The target was a helix-turn-helix transcriptional regulator from Burkholderiaceae.

Target sequence: MEPLSTWKDISARLKKVAQRYKETHEKTDVDLAAEIGVERGNLNHWLNGRRIPKVTEFVALCQLLGVDAADIIQPCSRGLDTDLHADALALRIARLSRDSVRKLEEFLIDQEKLSQISAAQNLDNDRRKKRA

Starting antibody Fv, with each chain numbered sequentially: VH: EVQLQESGPSLVKPSQTLSLTCSVTGDSVSSRGWSWIRKFPGNKLEYMGYIIFGGLSDYHPSLKSRISITRDTSKNQYYLQLNSVTTEDTATYYCARQGYDYWGQGTSVTVSS VL: DIVLTQSPATLSVTPGDSVSLSCRASQSIEDELHWYQQKSHESPRLLIKYASTLESGIPSRFSGSGSGTDFTLSINSVETEDFGMYFCQQVYDSDTTFGGGTKLEIK

Predicted complex (target, then binder):
């Protein structure tokens, strides 16, 4: 089972995708911030991992960059049905407040602790097949 | 040249919904972020919320329960709805482009019985 | 919310004087502060962005300085068209806030 992404991991993926978008479209950070509809300083802080955007800002950025928000949050191997579930999950997460996102992270940490207590073999096998 | 123009009622009764329109020319409402800001008597400016890429909106927490910001890309307009107004909502309302380089002229709204 | 405190509330000067207007933030906002002029019955006009960058079309007699919590708008040799209200705005937080303003008036 892959470890859950931190904001450092998520912001690094965003930065990589944003850099490719800017190079492909011959745009600057100023251009990108204007297209999203946010302040240049806010975009810079998000891409360098210094601040977490509002969920609406995160979703808007992913949509503009043409990337799946679920892949940015937690990349994993995909089966045929995973695209529909990933899009639905990303949309549901995008509607959460910062407090709710933090509570979700705490819940996931607790579930990882439970999964690390022995006898996780069945879950491990199932997740490996879906990740492939 | 980018121009913004607010329109809507100048008088609204308490408990009603304030509805304002911002008409944008010289730019596309879908290609940028757009904000609503109001100025109270006594010169206090207050940010209310914005609409950004993809038609997504976000609001100042103090207004979140009663505000809605939407857009119509075919008319190149965006809108403010403020529910359950009181006399404390009496202000001049401005629309502005994100980056705050272009503002509308402002529209004066009085909330009075 | 981040509180911006502008001082003085009113500044009375004669055309030709040089002036400085202060804006102080309740926490560090780095350089993420804008300055505006607003004359009677007009919308705000952006003068300075990110503490010190002069907006296109704004006269060079306007300048901005500062970082962290203390910011200054300077007007070198005030002209008659400069009288009016001046506001600062922090854009450090997505929930942006404005200062209470400084009125620049003729002495």
């Amino acid at each position: 089972m892959e470890p859950l992404s931190t904001w450092k991991d998520i912001s690094a993926r965003l930065k990589k995708v944003a850099q490719r978008y800017k190079e492909t479209h011959e745009k600057t950070d100023v251009d990108l911030a204007a297209e999203i509809g946010v302040e240049r300083g806010n975009l810079n802080h998000w891409l360098n991992g210094r601040r977490i955007p509002k969920v609406t800002e995160f979703v808007a950025l992913c949509q503009l960059l043409g990337v799946d928000a679920a892949d940015i949050i937690q990349p994993c191997s995909r089966g045929l049905d995973t695209d529909l579930h990933a899009d639905a999950l990303a949309l549901r997460i995008a509607r959460l407040s910062r407090d709710s996102v933090r509570k979700l992270e705490e819940f996931l940490i607790d579930q990882e602790k439970l999964s690390q207590i022995s006898a996780a073999q069945n879950l491990d096998n199932d997740r490996r097949k879906k990740r492939a | 040249e980018v121009q913004l123009q607010e329109s809507g009622p100048s008088l609204v009764k308490p408990s009603q919904t304030l509805s304002l329109t911002c008409s944008v020319t010289g730019d596309s409402v879908s290609s940028r972020g757009w904000s609503w800001i109001r100025k109270f008597p006594g010169n206090k400016l207050e940010y209310m919320g914005y609409i950004i890429f993809g038609g997504l909106s976000d609001y100042h927490p103090s207004l979140k329960s009663r505000i809605s910001i939407t857009r119509d890309t075919s008319k190149n307009q965006y809108y403010l709805q403020l529910n359950s107004v009181t006399t404390e909502d009496t202000a001049t309302y401005y629309c502005a482009r994100q980056g705050y380089d272009y503002w509308g002229q402002g529209t004066s709204v009085t909330v009075s019985s | 919310d981040i509180v911006l405190t502008q001082s003085p509330a009113t500044l009375s000067v004669t055309p030709g004087d040089s002036v400085s207007l202060s804006c102080r933030a309740s926490q560090s906002i780095e350089d993420e502060l804008h300055w505006y002029q607003q004359k009677s019955h007009e919308s705000p006009r952006l003068l300075i962005k990110y503490a010190s960058t002069l907006e296109s079309g704004i006269p060079s007699r306007f300048s901005g300085s500062g970082s962290g919590t203390d910011f200054t708008l300077s007007i070198n040799s005030v002209e008659t068209e400069d009288f009016g209200m001046y506001f600062c705005q922090q854009v450090y937080d997505s929930d942006t806030t404005f200062g209470g303003g400084t009125k620049l008036e003729i002495k």

All structures and outcomes here were computed predictions, with no binding measurements behind them.

Trial 1 put tyrosine in place of heavy Leu56 and methionine in place of light Tyr92, and was predicted to be helpful. In CDR-H2, the tyrosine kept leucine's packing against target Val59 and Ala60 and added a hydrogen bond to target Gln63, plausibly suiting a nonpolar patch with a polar edge. In CDR-L3, the backbone hydrogen bond of position 92 moved from target Arg51 to Asn42, while light Glu32 lost its salt bridge to that arginine. Neither swap could be credited alone, and the pair was carried forward in the reference, the design against which later trials were judged.

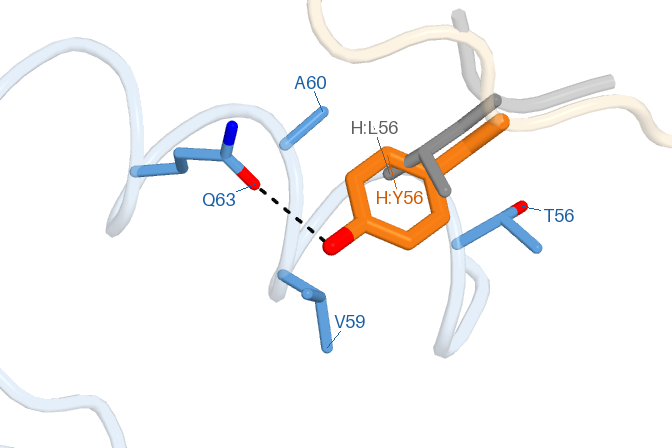
Tyrosine (orange) in place of heavy Leu56 (gray), with target Thr56, Val59, Ala60 and Gln63 (blue). Dashes in these pictures mark polar contacts in a single prediction; only those that persist from model to model count as bonds in the text.

Trial 2 tested asparagine in place of both heavy Gly99 and light Asp95. The pair was predicted to be harmful. Position 99, in CDR-H3, only grazed target Glu39 either way. In CDR-L3, the salt bridge from position 95 to target Lys54 became a hydrogen bond, and among other shifts light His34 lost its bond to target Glu39. Removing the negative charge opposite the lysine was a likely cost.

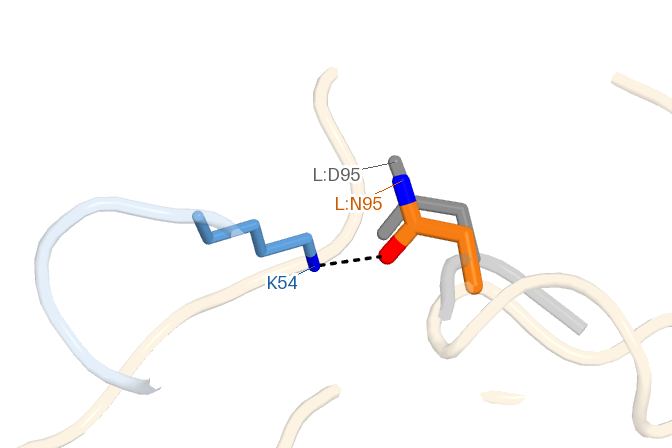
Asparagine in place of light Asp95, with target Lys54.

In trial 3, tryptophan in place of heavy Phe53 and asparagine in place of light Asp95 were predicted to be very harmful. The complex could no longer be modelled reliably. Phe53, in CDR-H2, had rested against target Ile36, Gln63 and Leu64, its backbone hydrogen-bonded to that of Ile36. A larger ring may have crowded this site, compounding the loss of charge at light 95.

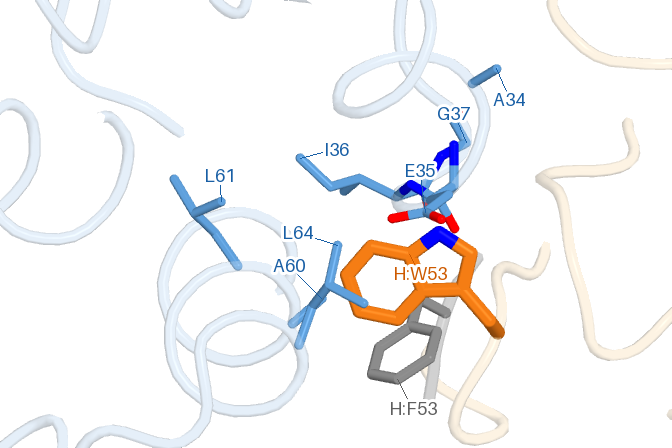
Tryptophan in place of heavy Phe53, overlaid on the reference pose with target Ile36, Ala60 and Leu64.

Trial 4 combined tyrosine in place of light Glu32 with glutamine in place of light Asp95. This was predicted to be severely harmful, and no dependable binding arrangement emerged. Glu32, in CDR-L1, had hydrogen-bonded to target His45, while Asp95 had paired with target Lys54. Both swaps removed acids, which probably suited this basic stretch of the target.

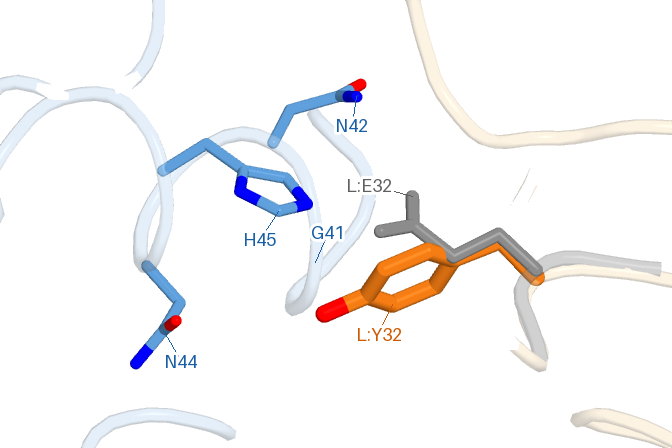
Tyrosine in place of light Glu32, overlaid on the reference pose with target Gly41, Asn42 and His45.

Phenylalanine in place of heavy Ile52 and glutamine in place of heavy Asp58 made up trial 5, which was predicted to be very harmful. Within CDR-H2, Ile52 had fitted against target Gly37, Glu57 and Ala60, and Asp58 had touched target Lys54 and hydrogen-bonded to target Thr56. The ring may have been too bulky, but the variant's placement was too uncertain to tell.

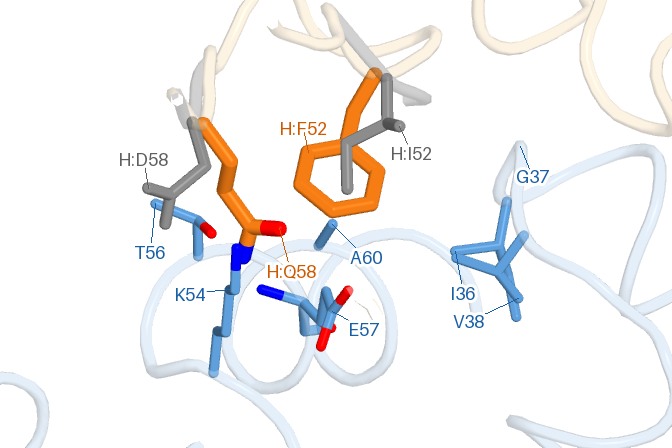
Phenylalanine in place of heavy Ile52 and glutamine in place of heavy Asp58, overlaid on the reference pose with target Gly37, Lys54 and Glu57.

Trial 6 introduced lysine in place of heavy Ile52 and arginine in place of heavy Tyr100. These swaps were predicted to be strongly harmful and left the binder's position unresolved. Tyr100, in CDR-H3, had merely brushed target Glu39, so suspicion fell more on the lysine, which brought a charge into a site of nonpolar packing.

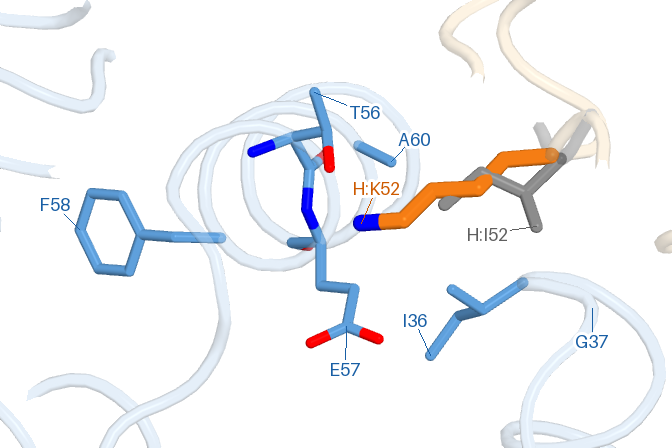
Lysine in place of heavy Ile52, overlaid on the reference pose with target Gly37, Glu57 and Ala60.

With threonine in place of both heavy Phe53 and light Ser94, trial 7 was predicted to be very harmful. It yielded no trustworthy complex. Threonine was probably too small to cover target Ile36 and Leu64 as the ring had. In CDR-L3, its extra methyl group might also have disturbed the hydrogen bond that serine had made to target Glu57.

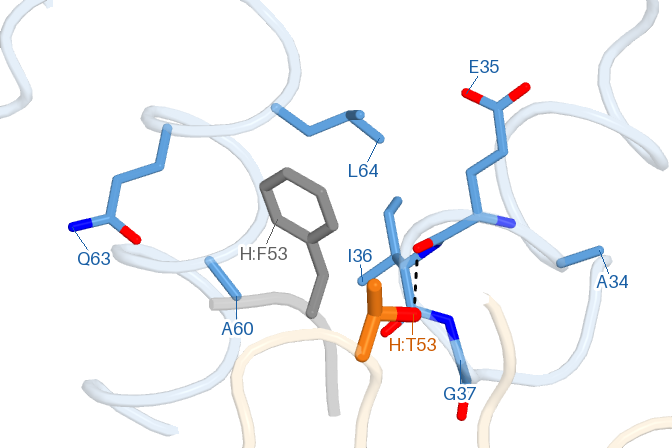
Threonine in place of heavy Phe53, with target Ile36, Gln63 and Leu64.

Trial 8 put arginine in place of both heavy Gly33 and heavy Tyr50, a combination predicted to be severely harmful. Gly33, in CDR-H1, had lain at the margin of target Ala34 and Gly37, and Tyr50, in CDR-H2, had packed against and hydrogen-bonded to target Glu57. Arginine can pair with glutamate, but these long side chains may have lacked room. Their contacts could not be assigned with confidence.

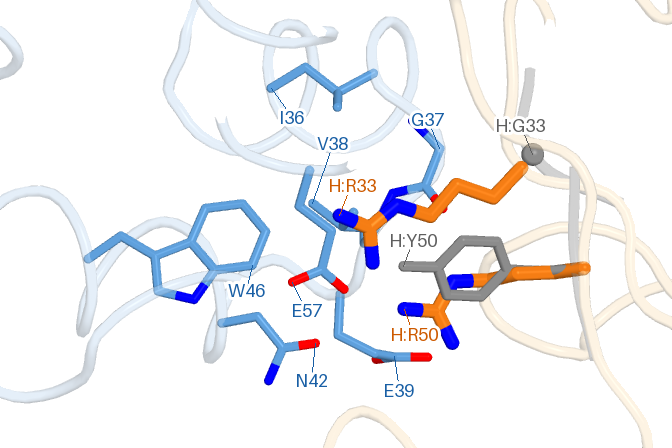
Arginine in place of heavy Gly33 and Tyr50, overlaid on the reference pose with target Gly37, Glu39 and Glu57.

Trial 9 combined aspartate in place of heavy Ser31 with glutamine in place of light Glu55. It was predicted to be helpful and became the reference. Position 31, in CDR-H1, only skimmed target Ala34 and Glu35 before and after, and position 55, in CDR-L2, never held a steady contact. Elsewhere, heavy Tyr50 gained a hydrogen bond to target Thr56, and the backbone of light Met92 lost its bond to target Asn42. The swapped residues' own contacts did not explain the gain.

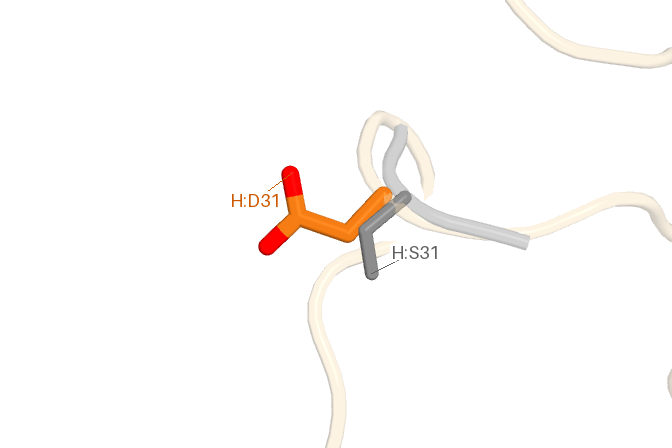
Aspartate in place of heavy Ser31, with no target residue near enough to be drawn.

In trial 10, tryptophan in place of heavy Tyr50 and lysine in place of light Glu32 were predicted to be very harmful. No reliable binding mode remained. Tryptophan lacked the hydroxyl of a tyrosine that had bonded to target Thr56 and Glu57, and lysine reversed the charge facing target His45. Either change could have been responsible.

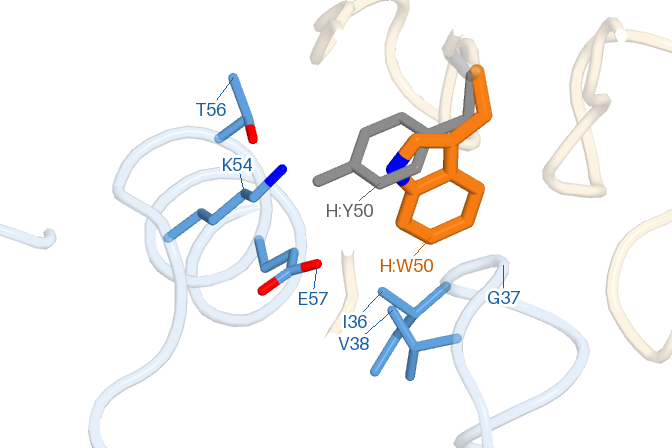
Tryptophan in place of heavy Tyr50, overlaid on the reference pose with target Thr56 and Glu57.

Trial 11 tested phenylalanine in place of heavy Arg32 and isoleucine in place of light Met92, and was predicted to be harmful. In CDR-H1, phenylalanine leaned on target Ala34 as arginine had. In the current reference, Met92 packed against target Arg51 and bonded to it through the backbone, whereas isoleucine scarcely reached it. Heavy Tyr50 also lost its bond to target Thr56. A side chain branched near the backbone may have fitted less well than flexible methionine.

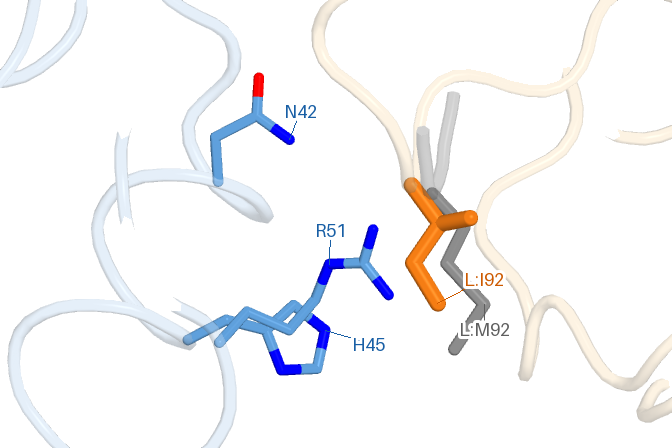
Isoleucine in place of light Met92, with target Asn42, His45 and Arg51.

Leucine in place of heavy Phe53 and aspartate in place of light Ser94 formed trial 12. Together they were predicted to be strongly harmful, leaving the geometry of the complex in doubt. Leucine may not have matched the ring's broad contact with target Ile36, Ala60, Gln63 and Leu64. Aspartate, meanwhile, would be expected to repel target Glu57, serine's hydrogen-bond partner.

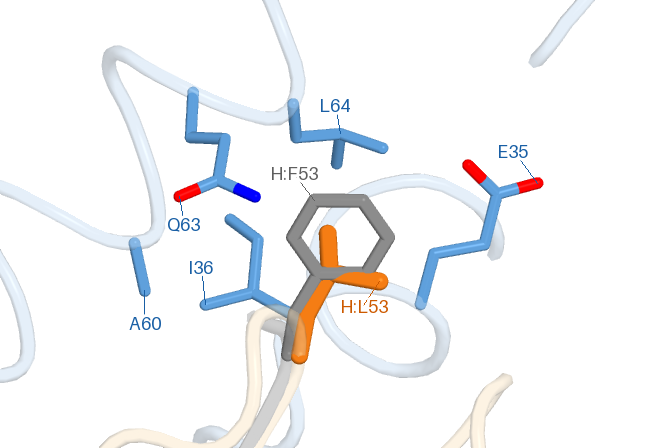
Leucine in place of heavy Phe53, overlaid on the reference pose with target Ile36, Ala60 and Leu64.

Trial 13 introduced threonine in place of heavy Ile52 and arginine in place of heavy Tyr59, and was predicted to be very harmful. The binder could not be placed convincingly. Tyr59, in CDR-H2, had hardly met target Lys54, though an arginine there might have repelled it. Threonine kept isoleucine's branching but offered less nonpolar surface to target Ile36 and Ala60, another possible cost.

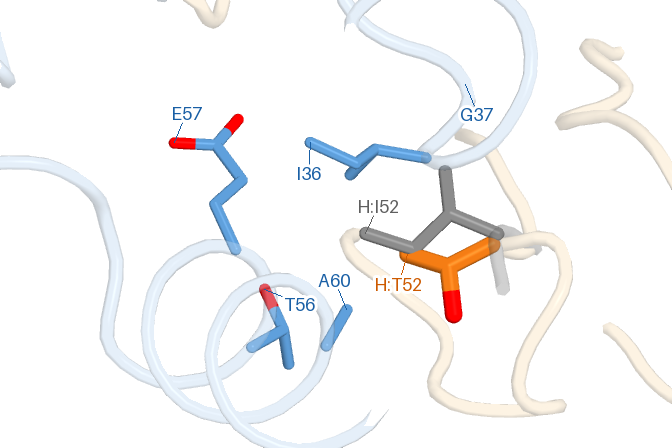
Threonine in place of heavy Ile52, overlaid on the reference pose with target Ile36, Gly37, Glu57 and Ala60.

Trial 14 put glutamine in place of heavy Tyr56 and aspartate in place of heavy Tyr59. The pair was predicted to be severely harmful. Glutamine still lay against target Thr56, Val59 and Ala60 but lost the hydrogen bond to target Gln63, while position 59 remained marginal. This agreed with trial 1 in suggesting that tyrosine's reach mattered, although losing the ring at 59 might also have unsettled the loop.

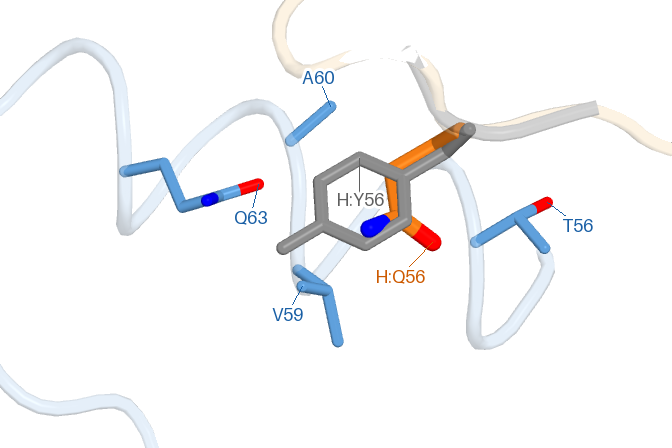
Glutamine in place of heavy Tyr56, with target Thr56, Val59, Ala60 and Gln63.

With asparagine in place of heavy Asp31 and leucine in place of light Glu32, trial 15 was predicted to be harmful. Position 31 lost its faint contact with the target. Leucine settled against target Gly41 but could not keep glutamate's hydrogen bond to target His45. Bonds from heavy Tyr50 to target Thr56 and from light His34 to target Glu39 also disappeared, so the new packing apparently did not repay the polar losses.

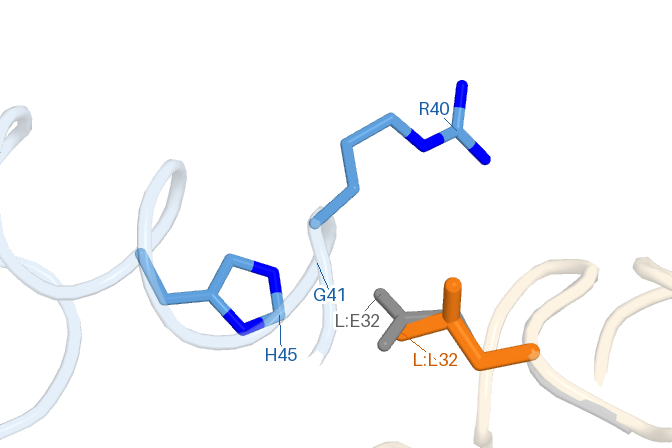
Leucine in place of light Glu32, with the earlier binder overlaid on the new pose beside target Arg40, Gly41 and His45.

In trial 16, tryptophan in place of heavy Tyr50 and phenylalanine in place of heavy Tyr59 were predicted to be very harmful. Tryptophan packed against target Val38 and Glu57 but lost tyrosine's hydrogen bonds to target Thr56 and Glu57. Heavy Gln98 also lost its bond to the backbone of target Gly37. Since position 59 stayed peripheral, the missing hydroxyl at 50 was the likelier cause.

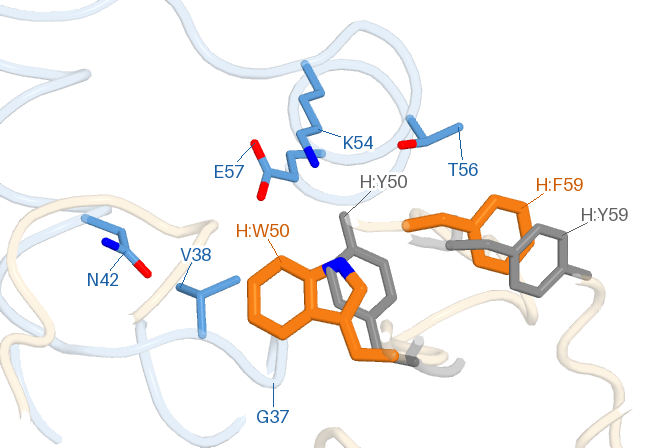
Tryptophan in place of heavy Tyr50 and phenylalanine in place of heavy Tyr59, with target Val38, Lys54, Thr56 and Glu57.

Trial 17 tested tyrosine in place of heavy Phe53 and asparagine in place of heavy Gln98. The swaps were predicted to be helpful, and both entered the reference. Tyrosine preserved the backbone bond to target Ile36 and all of phenylalanine's packing. In CDR-H3, the shorter amide still bonded to the backbone of target Gly37. These unchanged contacts left the improvement unexplained.

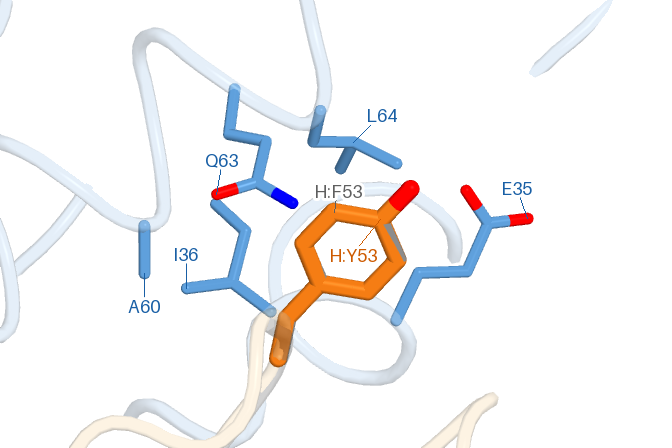
Tyrosine in place of heavy Phe53, with target Ile36, Ala60, Gln63 and Leu64.

This design was the best overall and was predicted to be far better than the start. It carried heavy Asp31, Tyr53, Tyr56 and Asn98, together with light Gln55 and Met92.

Final sequence: VH: EVQLQESGPSLVKPSQTLSLTCSVTGDSVSDRGWSWIRKFPGNKLEYMGYIIYGGYSDYHPSLKSRISITRDTSKNQYYLQLNSVTTEDTATYYCARNGYDYWGQGTSVTVSS VL: DIVLTQSPATLSVTPGDSVSLSCRASQSIEDELHWYQQKSHESPRLLIKYASTLQSGIPSRFSGSGSGTDFTLSINSVETEDFGMYFCQQVMDSDTTFGGGTKLEIK

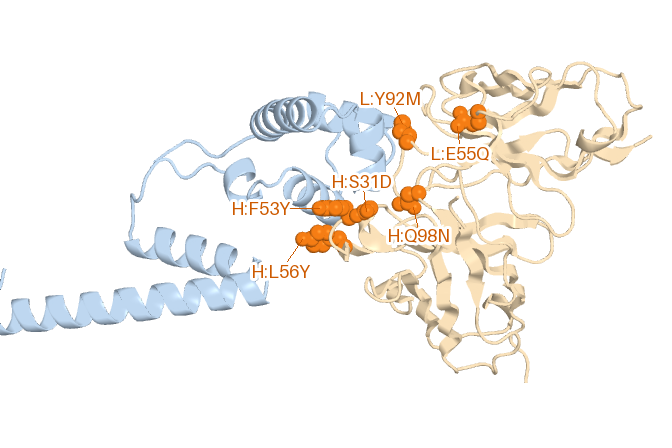
The final complex, with the target in pale blue, the binder in pale orange and the side chains changed from the start as orange spheres.

The predictions favored a binder whose CDR-H2 fitted closely against target Ile36 and the helix running from target Thr56 to Leu64. That meant isoleucine at heavy 52, a single aromatic ring at heavy 53, and tyrosines at heavy 50 and 56 to combine packing with hydrogen bonds. A side-chain amide at heavy 98 met the backbone of target Gly37.

Around this core, the favored contacts were mostly polar. Acids at heavy 58 and light 95 faced target Lys54, and acids at light 30 and 32 faced target His45 and Arg51, with light Met92 packed against the arginine. Light Ser94 bonded to target Glu57, while light His34 and Tyr50, never varied, bonded to target Glu39.

Because every trial paired two swaps, these preferences remained inferences. The predictions argued against removing or reversing the charges at light 32 and 95, introducing lysine or arginine into the heavy-chain contact loops, changing the size or polarity of heavy 52, replacing the ring at heavy 53 with a larger or nonaromatic group, and giving up the tyrosines at heavy 50 and 56.